The target is a double-stranded DNA-binding protein from Nitrososphaerota.

Target sequence: MSEDKELEMLKQKKIKELMKRIENQNKQINPKDILLTRLVDRGDEVLKIAETHYPKETEHIVNQLIQLIKDGKINNSVSGGELLSVFRNAGLRITVPTSISVSKDGKMTSLSDKLKGKKE

Starting nanobody, numbered sequentially: EVQLVESGGGLVQPGGSLTLSCAASGFTIGDFDMAWYRQAPGKKRELVAGVGGDGSTRYMDSVKGRFTISRDNAKNSVYLQMNSLRAEDTAVYYCAAWGYDSSGKYRFYWGQGTLVTVSS

Structure prediction before any mutation:
């Protein structure tokens, strides 16, 4: 095999290795995106505020919400007001710079109860 | 054997429109959340739009009112209608899916991407 052909085979091997790394990096969807695709009505803004001020507590609550979605117990969208109520019911003091209404309807109570593991 | 195959990318002028398609094979999309992501040069891959099994949709702020995600379970496909395109929409667009398969295992699938270039 000529030196030019040997060099080309080396380049192809390195390209394969790089593409495998990129593919492995992208094999998994960031689990947070499972929740993000359900957020409406400024829910993404509420989440960013919570992550900034309570990063560890927010991560735990987000993981629980993701699990509820994966378990089929949250089948619809989650509004900013609903998410804010979840964080506040968990004891997080979150202040938003603009008016986002806090929901107190049965849906938000049900989400809080599901996080506690009381009800399916 | 599971595949998501994107198509419909190309070169388009600012203000123009494109429709991206994502055809799924090896699984039925009806049980899955579906989404479009994009990755511009030098940027992280980001969620653009999502549609849940309940039909609820979500969009990143910069594409709201311009982009529409839809699903057609009978054709096992998901679409992204892109209107009023801007240079900042230039990216590789990826289809993604997640949910439970028929064996009860939670799965994440990626497409290989389709390039959209918005240039005058």
């Amino acid at each position: 095999m000529s030196e030019d052909k040997e060099l080309e085979m080396l380049k192809q091997k390195k390209i394969k290795e790089l593409m495998k790394r990129i593919e492995n990096q992208n094999k998994q969807i960031n689990p947070k995106d499972i929740l993000l695709t359900r957020l409406v009505d400024r829910g993404d803004e509420v989440l960013k505020i919570a992550e900034t001020h309570y990063p560890k507590e927010t991560e735990h609550i987000v993981n629980q919400l993701i699990q509820l979605i994966k378990d089929g117990k949250i089948n619809n969208s989650v509004s900013g007001g609903e998410l804010l109520s979840v964080f506040r019911n968990a004891g997080l003091r979150i202040t938003v710079p603009t008016s986002i209404s806090v929901s107190k309807d049965g849906k938000m109570t049900s989400l809080s109860d599901k996080l506690k593991g009381k009800k399916e | 054997e599971v595949q998501l195959v994107e198509s419909g990318g190309g070169l388009v002028q600012p203000g123009g429109s494109l429709t991206l398609s994502c055809a799924a094979s090896g699984f039925t999309i009806g049980d899955f959340d579906m989404a479009w992501y994009r990755q511009a040069p030098g940027k992280k891959r980001e969620l653009v739009a999502g549609v849940g099994g309940d039909g609820s949709t979500r969009y990143m702020d910069s594409v709201k009112g311009r982009f529409t995600i839809s699903r057609d379970n009978a054709k096992n496909s998901v679409y992204l209608q892109m209107n009023s395109l801007r240079a900042e929409d230039t990216a590789v667009y990826y289809c993604a899916a997640w949910g439970y398969d028929s064996s009860g295992k939670y799965r994440f699938y990626w497409g290989q991407g389709t390039l959209v270039t918005v240039s005058s």

All structures and binding effects here are computed rather than measured, and may not hold in reality.

## Mutant 1: D33->N

The swap D33->N in the binder's CDR1 is computed to be unfavorable. The aspartate forms a salt bridge with target R38, whereas the asparagine mutant cannot be placed reliably on the target. Asparagine is similar in size but neutral, which suggests that the charge matters. The starting design remains the running best.

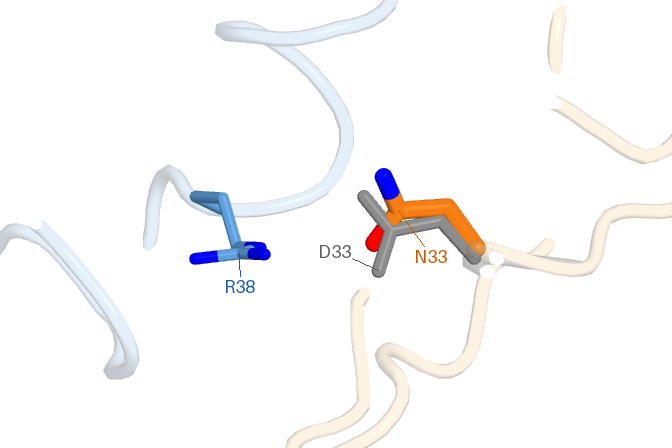
D33->N laid onto the earlier pose, with the old side chain gray, the new one orange and target R38 blue. Dashes in these pictures mark polar contacts in a single prediction; the text goes by what most predictions agree on, which may be fewer bonds.

## Mutant 2: F108->N

With F108->N in CDR3, predicted affinity increases greatly. Phenylalanine lies against target I29 and I34. Asparagine keeps the I29 contact and adds a hydrogen bond to the backbone of target K27, so a small polar group seems to suit this loop better than a ring. The binder's framework also engages further: Y37 meets target I29, while R45 hydrogen-bonds to target N24 and rests against K27. This mutant becomes the running best.

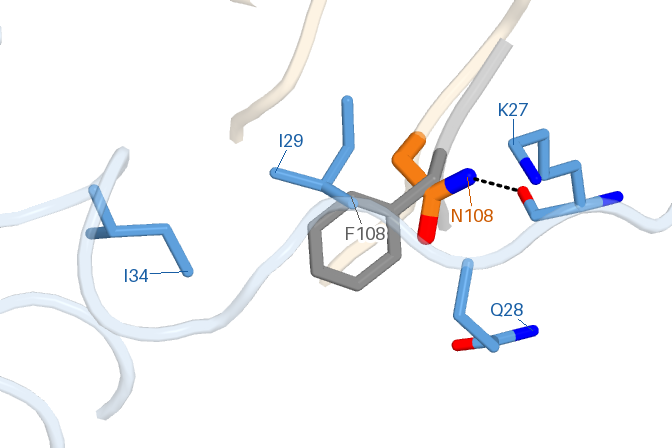
F108->N beside target K27, Q28, I29 and I34.

## Mutant 3: D54->G

D54->G in CDR2 comes out ahead in the prediction. The aspartate's hydrogen bond to the backbone of target S77 disappears, and glycine makes no lasting contact. Nearby, binder S56 gains a hydrogen bond to the backbone of target T37 and binder D33 settles against target R38, although binder L47 and R58 give up some contacts. Glycine may let the loop seat itself more comfortably. The swap joins F108->N in the running best.

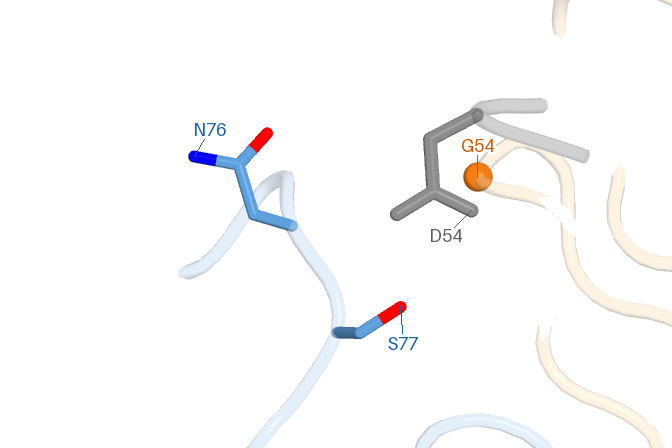
D54->G beside target N76 and S77.

## Mutant 4: W98->I

The CDR3 swap W98->I ranks far lower. Tryptophan covers target I29, I34 and T37, and with isoleucine no dependable binding arrangement emerges. Isoleucine is hydrophobic too, but probably too small to span this patch. W98 stays.

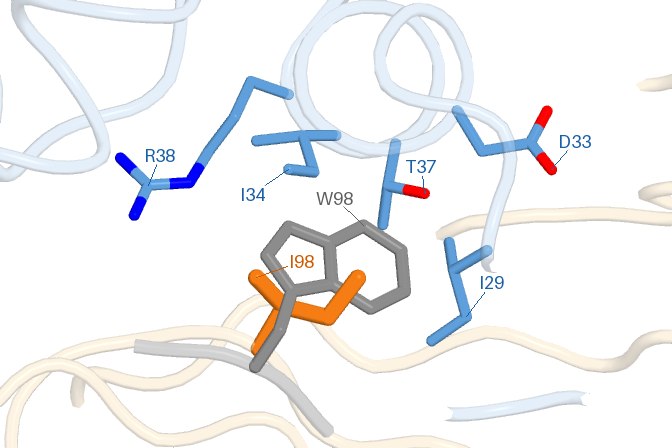
W98->I with target I29, D33, I34, T37 and R38.

## Mutant 5: T57->I

T57->I in CDR2 leaves predicted affinity about unchanged. Threonine only grazes target L39, and isoleucine has no consistent partner. A side chain so peripheral to the interface plausibly has little to gain or lose. The swap is not carried forward.

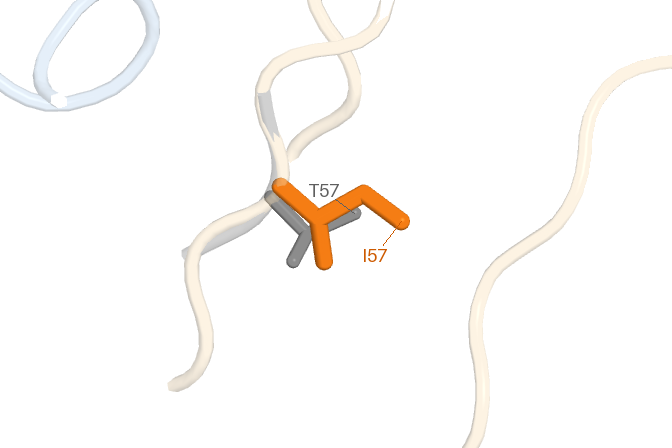
T57->I, with no target residue near enough to be drawn.

## Mutant 6: S56->I

S56->I, also in CDR2, is predicted to diminish binding sharply. Serine hydrogen-bonds to the backbone of target T37 and sits against R38. Isoleucine touches target V40 instead, and binder D33 loses its close packing with R38. The new hydrophobic contact appears to be a poor substitute for a small, well-placed hydroxyl, and the running best keeps serine.

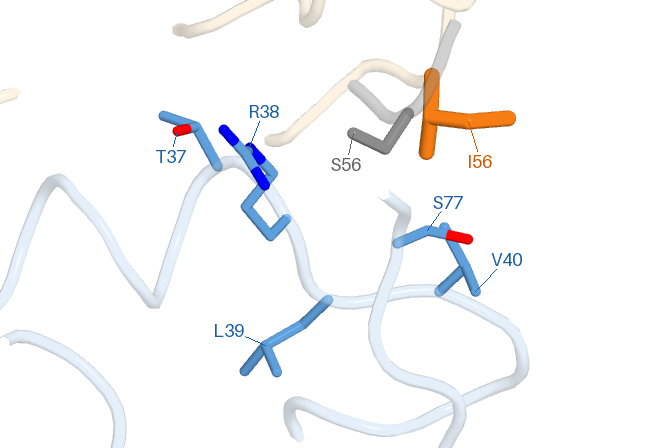
S56->I among target T37, R38, L39, V40 and S77.

## Mutant 7: G54->L

The CDR2 mutant G54->L comes out behind in the prediction. Leucine reaches target N76, where glycine has no stable contact. Both aspartate and leucine therefore touch the target yet rank below glycine, which suggests that room or backbone freedom counts for more here than an added contact. Glycine is retained.

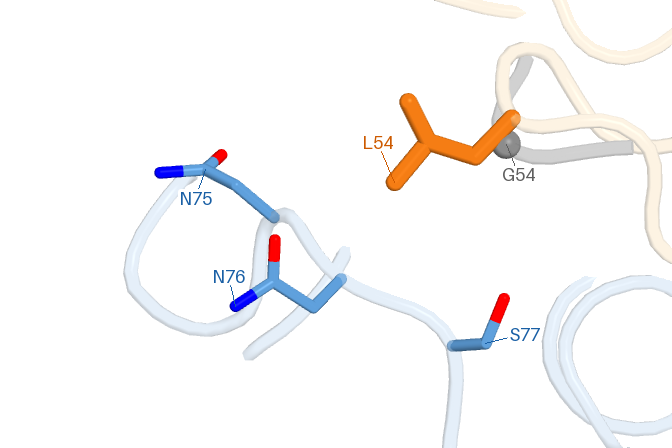
G54->L near target N75, N76 and S77.

## Mutant 8: W98->M

Predicted affinity decreases steeply with W98->M in CDR3. Tryptophan's packing against target I29, I34 and T37 gives way to a complex whose geometry is uncertain. Flexible methionine fails as branched isoleucine does, so the patch seems to need the broad, flat ring system as well as hydrophobicity. The running best is unchanged.

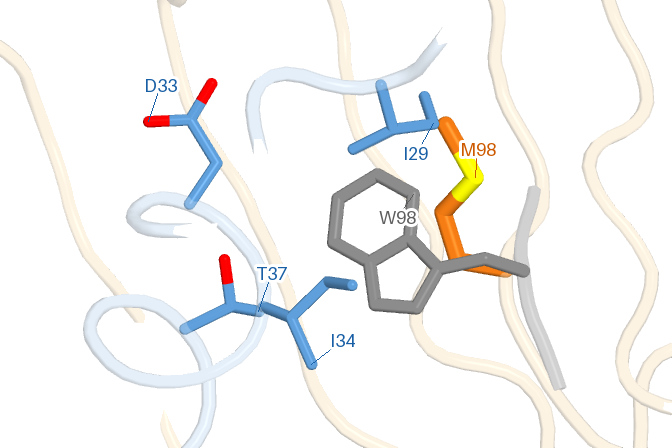
W98->M laid onto the earlier pose, with target I29, D33, I34 and T37.

## Mutant 9: A96->V

A96->V, at the base of CDR3, ranks lower. Alanine just brushes target I29, and valine makes fuller contact with it. However, binder Y37 loses its packing against target I29 and D33, and binder R45 shifts its hydrogen bond from target N24 to the N26 backbone. The extra bulk may displace neighbors that already fit well. Alanine stays.

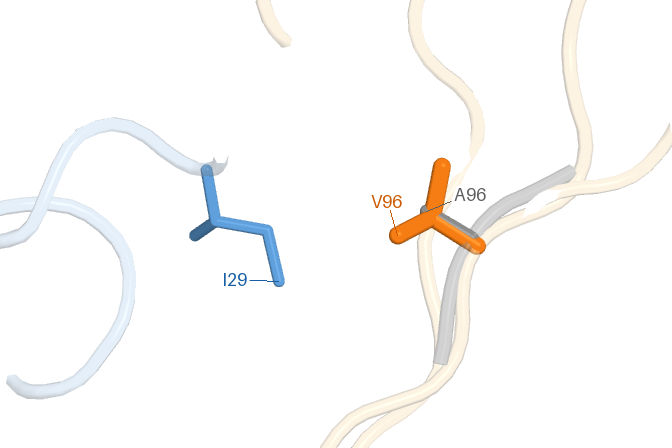
A96->V next to target I29.

## Mutant 10: D33->Y

In the binder's CDR1, D33->Y is computed to be unfavorable. The salt bridge and packing with target R38 are lost, and the nanobody adopts a different pose, with tyrosine against target L36 and T37. That shift complicates the interpretation, but the result again fits a preference for negative charge opposite R38. The swap is dropped.

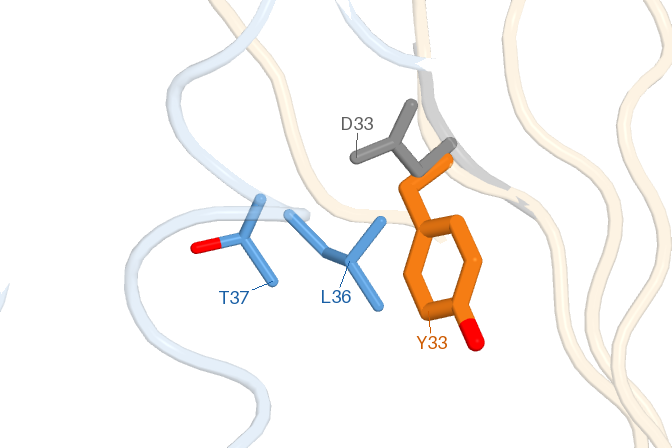
D33->Y with target L36 and T37, the old binder laid onto the new pose.

## Mutant 11: R58->Q

R58->Q in CDR2 is predicted to diminish binding. In the running best, arginine leans on target L36. Glutamine instead hydrogen-bonds to the backbone of target L39 and touches D44. Binder D61 gains a salt bridge with target K48, but binder Y37, R45 and S56 lose contacts with target I29, N24 and R38, respectively. Leaving L36 may be part of the cost. Arginine is kept.

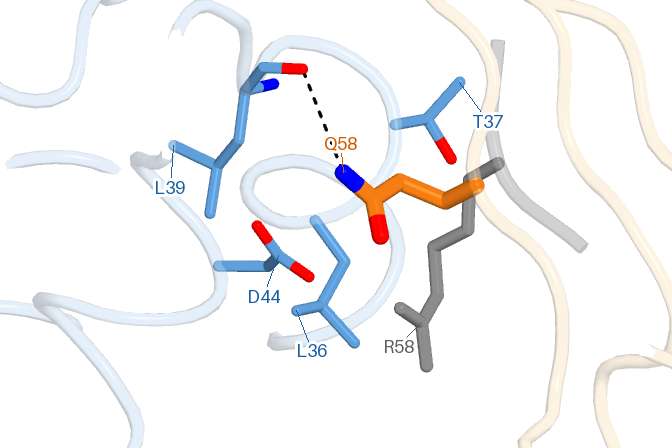
R58->Q with target L36, T37, L39 and D44.

## Mutant 12: N108->D

The CDR3 swap N108->D comes out behind in the prediction. Aspartate still touches target I29, but its hydrogen bond goes to the backbone of I29 rather than K27. Binder R45 and G111 also lose their hydrogen bonds to target N24. Asparagine's side chain can donate a hydrogen bond while a charged aspartate's can only accept, which may explain the change of partner. N108 remains.

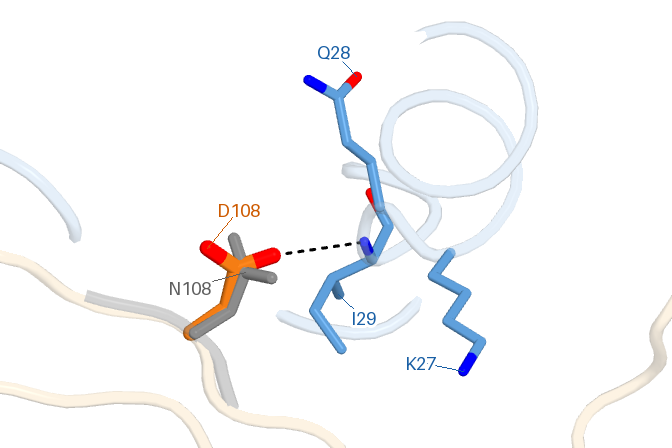
N108->D alongside target K27, Q28 and I29.

## Mutant 13: N108->A

N108->A, at the same CDR3 position, ranks far lower. The hydrogen bond to target K27 and the packing against I29 are replaced by a bond from alanine's backbone to target N26, and binder Y37 also leaves I29. With phenylalanine, aspartate and alanine all trailing asparagine, the amide itself seems to matter, beyond simply being smaller than a ring. The running best stands.

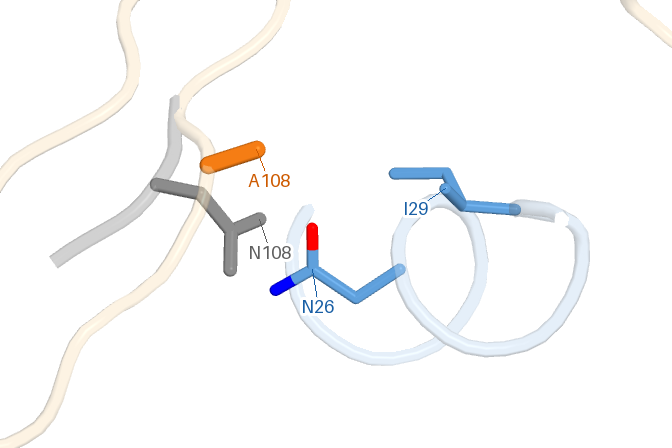
N108->A with target N26 and I29, the old binder laid onto the new pose.

## Mutant 14: D33->T

With D33->T in the binder's CDR1, predicted affinity decreases greatly. Threonine contacts target T37 in place of the salt bridge to R38, and binder S56 loses its hold on both residues. New contacts from binder W98 and Y100 apparently do not compensate. Every neutral replacement tried here falls behind, supporting the inference that the charge pair is important. Aspartate stays.

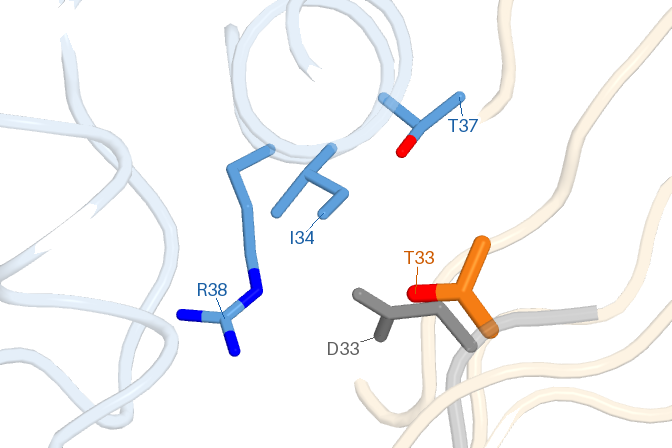
D33->T near target I34, T37 and R38.

## Mutant 15: R58->Y

R58->Y in CDR2 ranks about level with the running best. Like arginine, tyrosine rests on target L36. Binder D61 gains a salt bridge with target K48, but binder K64 comes close to that same positive charge, and binder Y37 loses touch with target I29. These changes may roughly cancel, and the swap is not adopted.

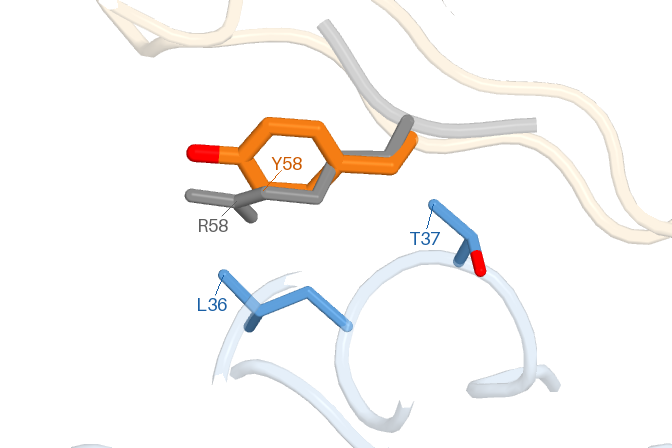
R58->Y beside target L36 and T37.

## Mutant 16: R58->F

R58->F in CDR2 is computed to be roughly neutral. Phenylalanine preserves the contact with target L36. Binder D61 again pairs with target K48, while binder Y37 and Y100 lose contact with target I29 and D71, respectively. Arginine, tyrosine and phenylalanine all reach L36 and rank above glutamine, so packing probably matters more here than charge. The running best retains arginine.

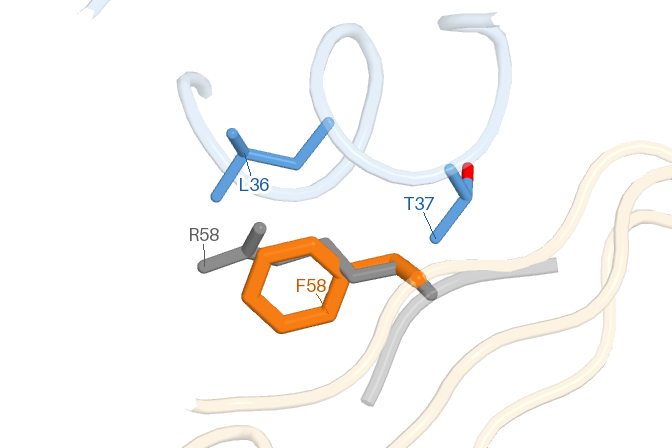
R58->F beside target L36 and T37.

## What this target wants from a binder

The best design overall carries F108->N and D54->G. It ranks far higher than the start, and its interface is predicted with confidence.

Final sequence: EVQLVESGGGLVQPGGSLTLSCAASGFTIGDFDMAWYRQAPGKKRELVAGVGGGGSTRYMDSVKGRFTISRDNAKNSVYLQMNSLRAEDTAVYYCAAWGYDSSGKYRNYWGQGTLVTVSS

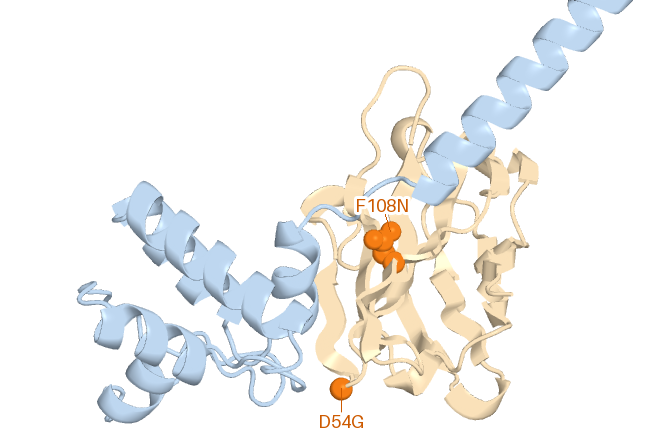
The whole final complex, with the target pale blue, the binder pale orange and the swaps D54->G and F108->N marked by orange spheres.

The predictions favor a broad aromatic side chain at binder position 98, where tryptophan covers target I29, I34 and T37. Around it, they favor specific polar partners: aspartate at binder position 33 for target R38, serine at 56 for the target T37 backbone, and asparagine at 108 for the target K27 backbone. Binder Y100 and Y106 near target K70, and framework residues Y37, R45 and W110, also contribute to the modelled interface, though no swap tests them.

Small residues are preferred at binder positions 54 (glycine) and 96 (alanine). Position 58 accepts a long or aromatic side chain that reaches target L36, and position 57 tolerates isoleucine. The predictions argue against neutralizing binder D33, shrinking W98, replacing the polar groups of S56 or N108, and adding bulk at 54 or 96 merely to gain a contact.